A binder for this site on the chi subunit of Methylophilus DNA polymerase III faces a mixed surface. Aromatic and aliphatic side chains lie among polar groups on helices and loops. Covering the greasy parts is favorable, but any polar group stripped of its water along the way needs a new hydrogen-bond partner.

The target sequence is: MTKIRFYTDVTDQVALIQHLVSQALSRQRQVTIYVPDRERALQLSEGLWLQFADSFFPNALADAEHAALAQVQLAWQPEQIRQDDLLFNCQATLPKFFSRFRHLFELIGTEEQEKVAGRQRWTFYRERGYEIQHMSKQ

We start from this 64-residue minibinder: MAKSYDDLSPEDKEFAIEVYKKAYKTEKAYKAQLKVQKEAKEKGLSLVEFIYALHDALEELENQ

Folding the sequences together gives this model.
Amino acid sequence: MTKIRFYTDVTDQVALIQHLVSQALSRQRQVTIYVPDRERALQLSEGLWLQFADSFFPNALADAEHAALAQVQLAWQPEQIRQDDLLFNCQATLPKFFSRFRHLFELIGTEEQEKVAGRQRWTFYRERGYEIQHMSKQ
Amino acid sequence: MAKSYDDLSPEDKEFAIEVYKKAYKTEKAYKAQLKVQKEAKEKGLSLVEFIYALHDALEELENQ
């Protein structure tokens, strides 16, 4: 059964993702990052490769021919999902395929609309008996 | 000495972006990147050393 973690009040989503990816890769885990669209996926892909000291995290956009080789995959459509390990949800919508994954990380920003949508997803998971951990950001 | 992309000269930043684009263009280029990245971490290469090593590997691949 999928284990769910909520990270709330996230002010720097990219920094949190980099931290979580670094931990996942050190444990040889696979990561799917679910983002709103291809443009956002590309920006994140470049950031994971370029922007962080010691990062150079090999990753792939889900529509690339080599996507299946990447331990970290960036997707924006449900049809692109290939993995079943760690899912980072960066969309405001419920990832209906989430139960296929061992772990779901919900990344909730600071905007009111994000908080409202995040609370709706929290309620949905709780009503269906999923175990949820709350990881409040300081 | 550059420890991250933001510390690079403007010229090295532009070069890093071009190397990134090449590394993600084809399956063969991506596989070469994975090999070079693993070796770079094992040897403790700096960012600039990694970028040039990757560039060299991609150039060799194009000449096959």

All structures here are predicted, and every change in binding is a model's judgment of those structures, with nothing measured. Each variant is built on the best design so far, the reference, and compared with it. Swaps are always in the binder. The starting design has no reliable placement on the target, so its residues have no contacts we can trust.

We begin with Y to F at position 5, in a loop near the N-terminus. In the calculation, this swap appears to compromise binding. The ring loses only its hydroxyl, but with the binder still unplaced we cannot say why that matters. Y5 stays.

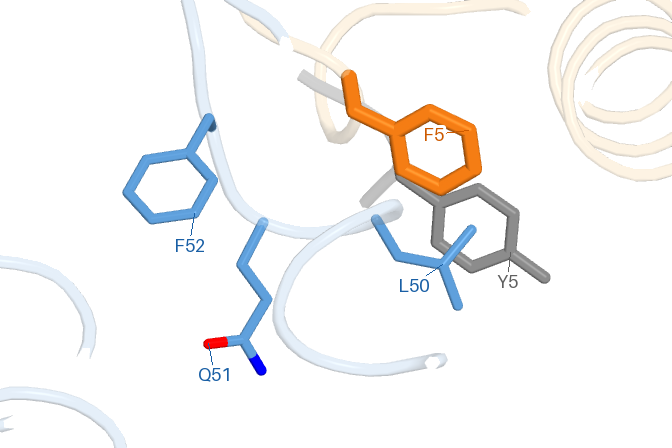
Y to F at position 5, with the old side chain gray, the new one orange, and target L50, Q51 and F52 blue. Dashes in these pictures mark polar contacts in a single prediction; the text goes by what most predictions agree on, which may be fewer bonds.

The next variant pairs Y to F at position 30 with Q to A at position 33, both in helix 2. Its predicted hold on the target is about as strong as the reference's. Both swaps remove polar groups, the pose stays uncertain, and neither is kept.

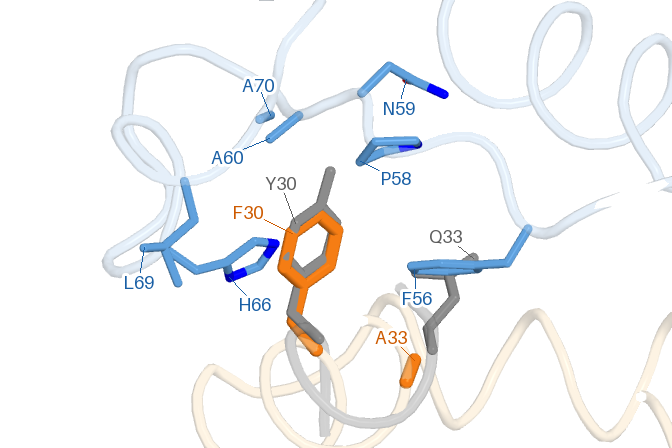
Y to F at position 30 and Q to A at position 33, with target F56, P58, H66 and L69.

Now consider Y to S at position 30, which trades the ring for a small polar side chain: predicted binding worsens. Lost aromatic surface may be the cause, though there is no dependable pose to check this against. The swap is dropped.

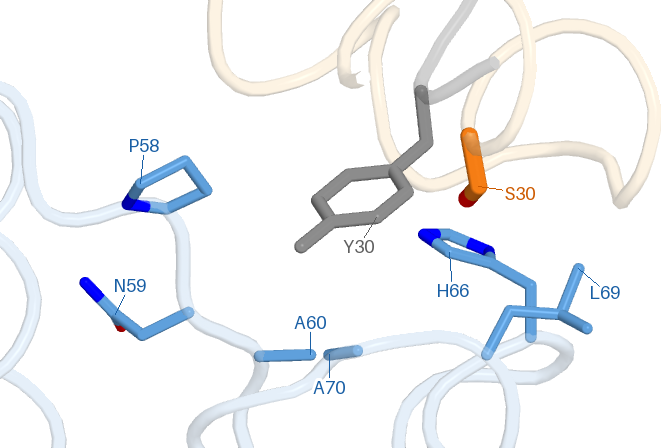
Y to S at position 30, with target P58, H66, L69 and A70.

Take T to N at position 26, in the loop before helix 2, together with Q to E at position 33. Modelled binding with this pair declines. The binder remains unplaced, and we cannot separate the new charge from the loop change. Both are discarded.

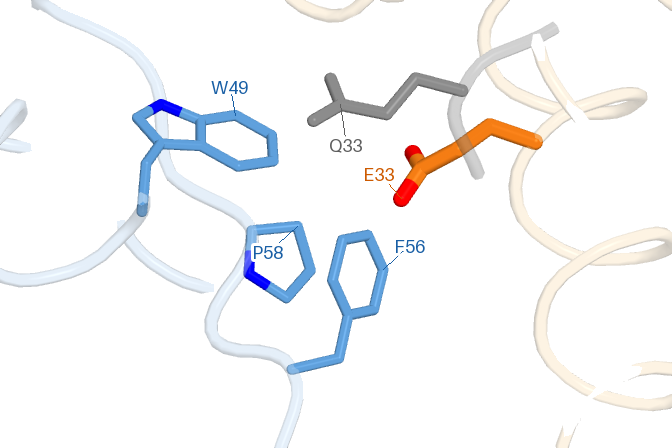
Q to E at position 33, with target W49, F56 and P58.

E to H at position 27 replaces an acid in helix 2 with an imidazole. Once this swap is made, the binder is expected to hold the target more loosely. No trustworthy contacts explain the loss, and E27 remains.

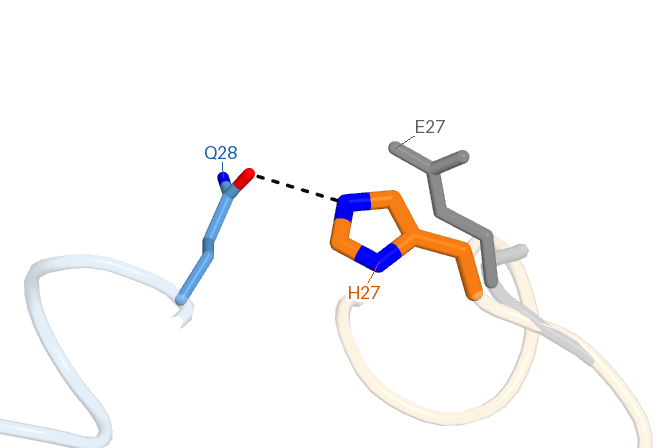
E to H at position 27, with the old binder laid onto the new pose and target Q28 drawn.

K to A at position 31 removes a long, positive side chain from helix 2. From what the model says, this likely diminishes binding. Either charge or length could matter, and the uncertain pose cannot tell us which. We keep K31.

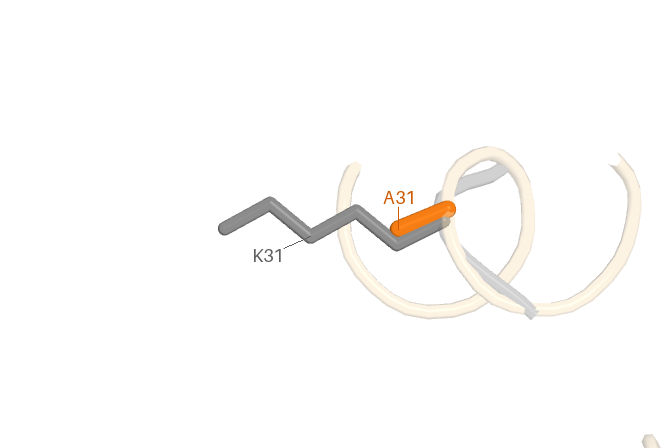
K to A at position 31, with the old binder laid onto the new pose and no target residue close enough to draw.

K to Y at position 31 puts a large aromatic group in the same place. By the calculation, this appears to weaken binding, again without a settled pose. Since alanine and tyrosine both fall short, bulk alone is probably not what lysine supplies. The starting design remains the reference.

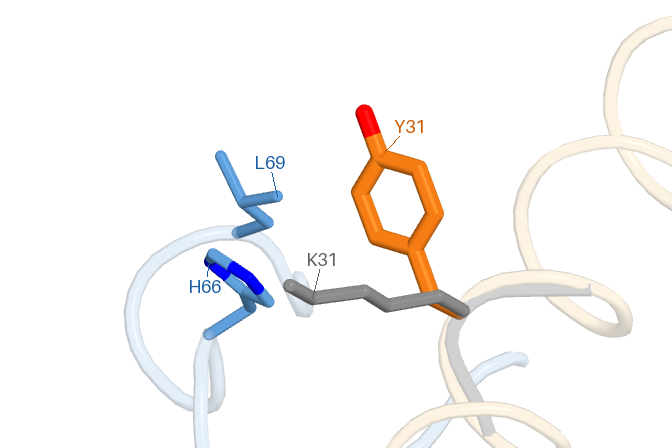
K to Y at position 31, with the old binder laid onto the new pose and target H66 and L69 drawn.

Y to Q at position 24 exchanges a ring in helix 1 for a flexible amide. In this variant, predicted binding is far stronger than in the reference. The binder now docks in a well-defined way, with Q24 hydrogen-bonding to target H66 and the backbone of target N59. An amide can both donate and accept hydrogen bonds, and it plausibly fits against this loop where tyrosine is too bulky. This becomes the reference.

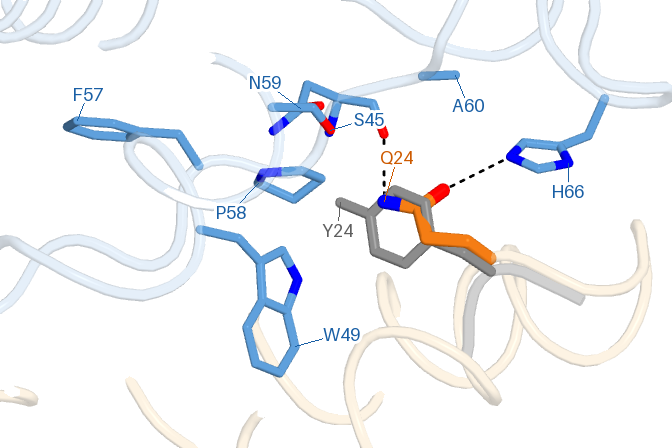
Y to Q at position 24, with target residues including N59 and H66.

Turn to L to F at position 47 in helix 3, where leucine rests against target F56: computed binding improves. The phenylalanine lies against target L50 and F52 instead, suggesting that the larger ring reaches a hydrophobic patch that leucine misses. F47 is carried forward.

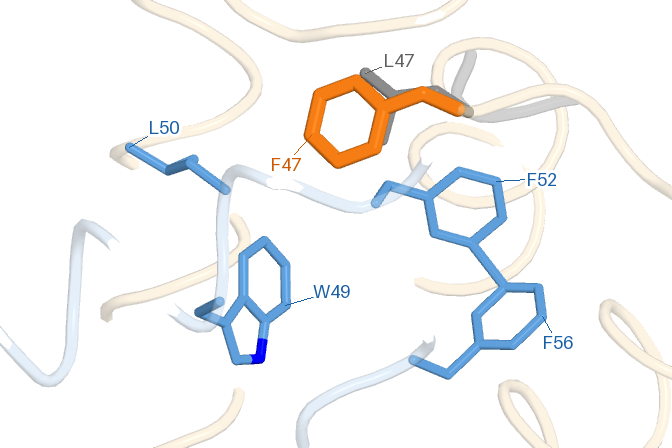
L to F at position 47, with target W49, L50, F52 and F56.

Q to N at position 33 shortens a side chain that both hydrogen-bonds to target W49 and lies against it. Predicted binding with this swap worsens sharply. N33 only grazes the tryptophan, and the hydrogen bond is gone. The amide is the same, so the likely problem is reach, shortened by a single methylene. Q33 stays.

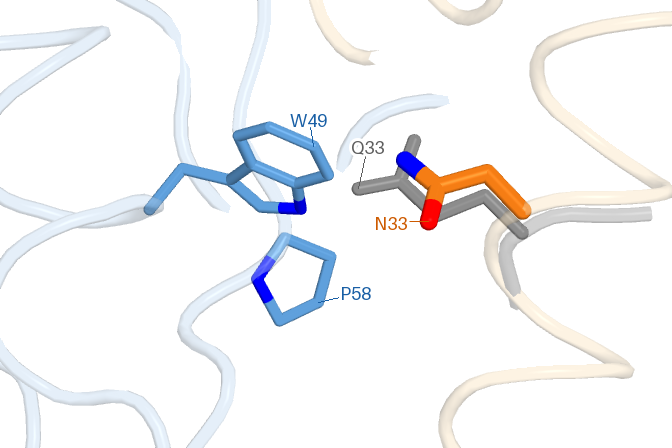
Q to N at position 33, with target W49 and P58.

Y to I at position 30 replaces a ring that sits on target P58, H66 and A70. With isoleucine in place, the binder is predicted to bind much more loosely, and it loses its defined pose. A branched aliphatic group apparently cannot stand in for a flat ring, which fits the earlier loss with serine. The swap is rejected.

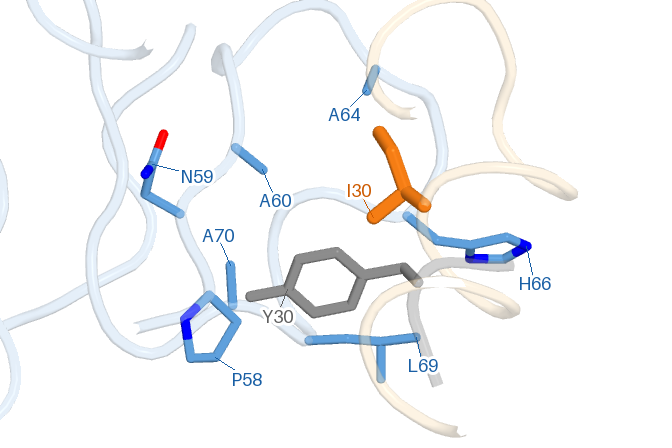
Y to I at position 30, with target P58, H66, L69 and A70.

The next variant combines I to K at position 17 with Y to F at position 30. I17, in helix 1, just brushes target L50, while Y30 has the contacts described above. According to the model, the pair likely enhances binding. K17 settles against target L50, presumably through its hydrocarbon stem, and F30 keeps the tyrosine's partners while adding target N59, A60 and L69. Losing the hydroxyl may let the ring seat more closely, but neither swap can be credited alone. Both enter the reference.

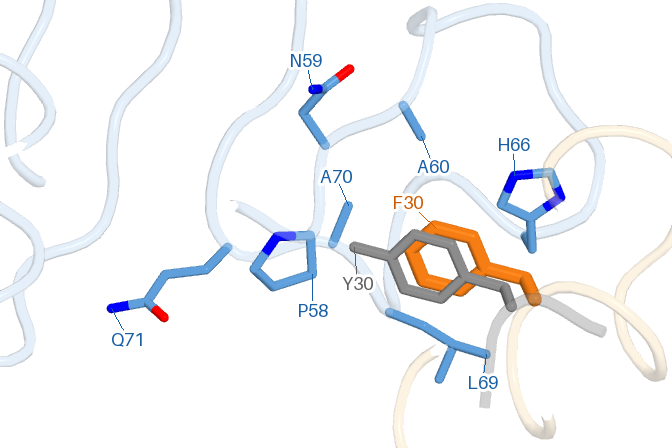
Y to F at position 30, with target P58, N59, A60, H66, L69 and A70.

D to K at position 6 comes together with F to L at position 47. In the reference, the loop residue D6 hydrogen-bonds to target Q51, and F47 leans on target L50. In the prediction, the pair appears to compromise binding severely. K6 finds no lasting partner, and L47 returns to target F56. Leucine has already fared worse than phenylalanine here, and the lost hydrogen bond may add to the cost. Neither swap is kept.

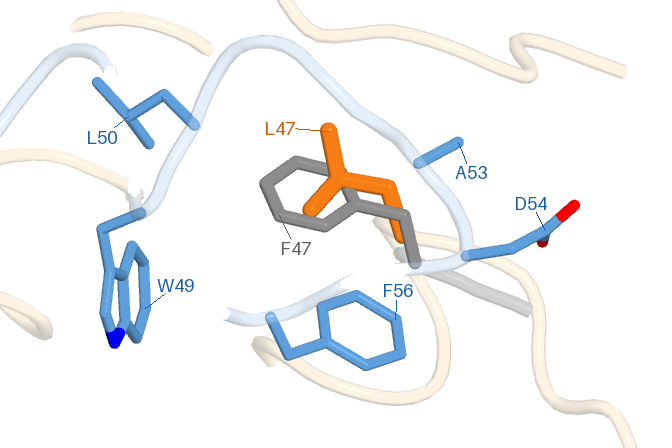
F to L at position 47, with target W49, L50 and F56.

S to D at position 46 adds a charge at a loop position that makes no consistent contact with the target. In this variant, modelled binding is about as strong as in the reference. D46 merely skims target F56, so it probably stays mostly in water. The reference keeps S46.

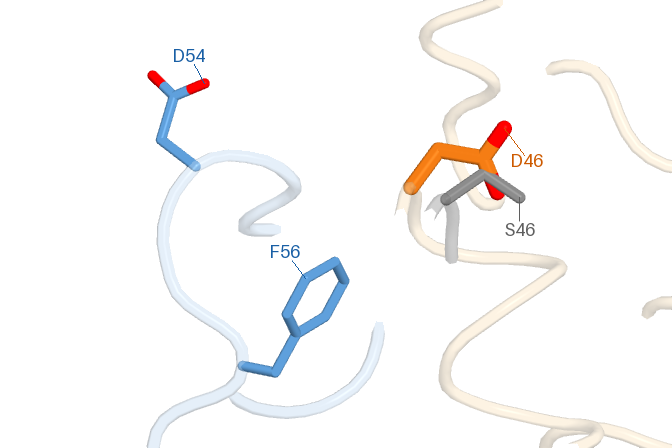
S to D at position 46, with target D54 and F56.

Consider next F to E at position 50 in helix 3, where the ring contacts target W49 and F56: predicted binding roughly holds. E50 lies against target S55 and F56, hydrogen-bonding to the serine and to the phenylalanine's backbone. Binder Q33 and V36 also gain contact with target F56, and binder F47 with target D54. These gains may just offset the lost ring and the cost of partly burying a charge. The reference is unchanged.

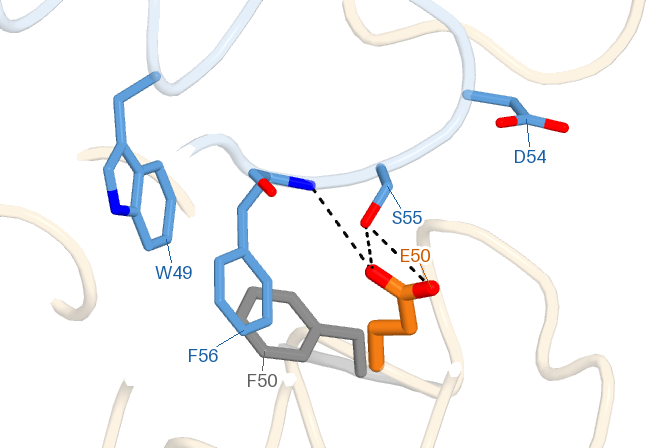
F to E at position 50, with target W49, D54, S55 and F56.

Y to W at position 20 is paired with E to D at position 27. Y20, in helix 1, lies across target S45, E46 and W49, hydrogen-bonding to S45 and the E46 backbone. Binder E27 touches target E65, H66 and L69, close to the like charge of E65. Computed binding with this pair falls steeply. W20 adds contact with target L42 but loses the tyrosine's hydrogen bonds. D27 gains a hydrogen bond to the backbone of target H66, yet gives up target L69 and stays near the same negative charge. Binder Q24 also loses its bond to target N59, and binder F47 its contact with target L50. The lost hydrogen bonds are a plausible cause, though we cannot divide the blame between the swaps. Both are dropped.

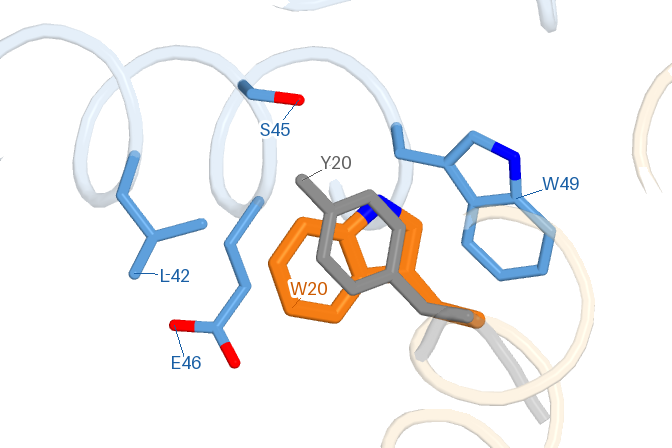
Y to W at position 20, with target L42, S45, E46 and W49.

Q to R at position 37 lengthens and charges a helix 2 residue that rests on target F56. Once arginine is there, the binder is expected to bind far more loosely. R37 contacts target F56 and P58 and hydrogen-bonds to the F56 backbone, while binder F30 loses touch with target N59. These contacts do not explain so large a loss, although desolvating the charge may contribute. Q37 is retained.

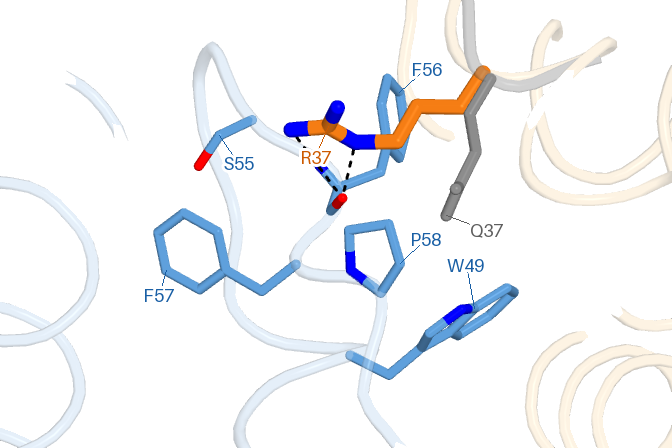
Q to R at position 37, with target residues including F56 and P58.

F to V at position 50 puts a small branched side chain in place of the ring lying on target W49 and F56. From what the model says, this likely enhances binding. V50 touches only target F56, and binder Q33 now reaches that ring too. A smaller residue may let its neighbors close in, as also seen with glutamate, but valine brings no charge to bury. The swap is kept.

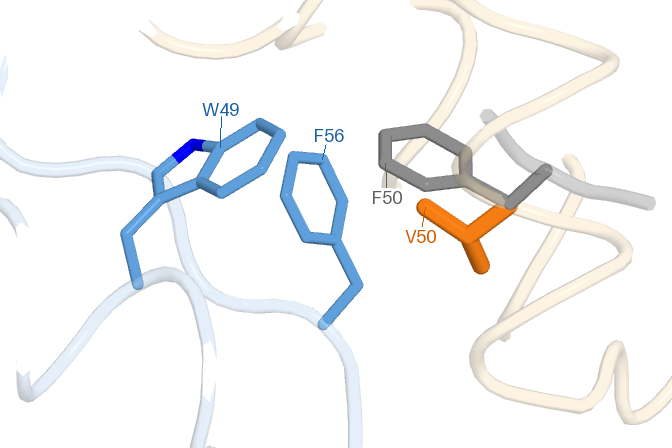
F to V at position 50, with target W49 and F56.

This last variant is the best overall, with a confidently modelled interface and far better predicted binding than the start. It carries I to K at position 17, Y to Q at position 24, Y to F at position 30, L to F at position 47 and F to V at position 50.

Its sequence is: MAKSYDDLSPEDKEFAKEVYKKAQKTEKAFKAQLKVQKEAKEKGLSFVEVIYALHDALEELENQ

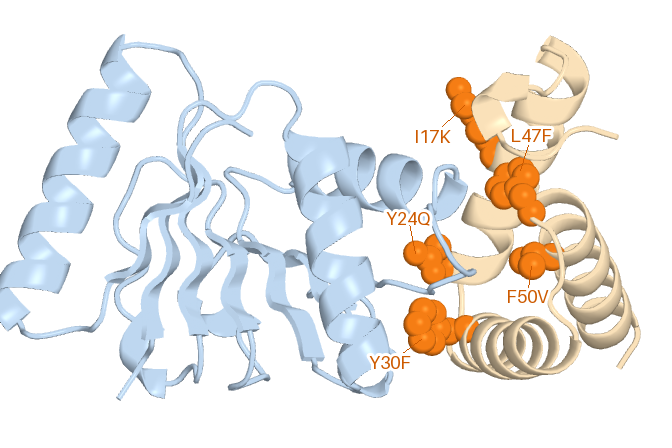
The whole final complex, with the target pale blue, the binder pale orange, and side chains that differ from the start as orange spheres.

The predictions favor a binder that covers the target's hydrophobic side chains and places neutral polar groups precisely among them. The clearest case is glutamine at binder position 24, which bonds to the backbone of target N59. Position 33 needs the full length of glutamine to reach target W49. Position 30 calls for an aromatic ring against target P58, H66 and L69, and position 47 for phenylalanine against target L50 and F52. At position 50, a small nonpolar residue beside target F56 does best.

The evidence is less direct for binder Y20 on target S45 and E46, binder D6 on target Q51, and binder K17 on target L50, because each is changed only in a pair. Binder I51 and L54 cover target W49, and binder L34 covers target P58, but these are never varied. Binder Y5, E27 and K31 all touch the target in the final model, and no swap tried there helps.

The predictions argue against tyrosine at position 24, losing the ring at 30, shortening the amide at 33 and placing arginine at 37. On this surface, the modelled preference is for side chains of the appropriate length and shape, even when a larger one would touch more of the target.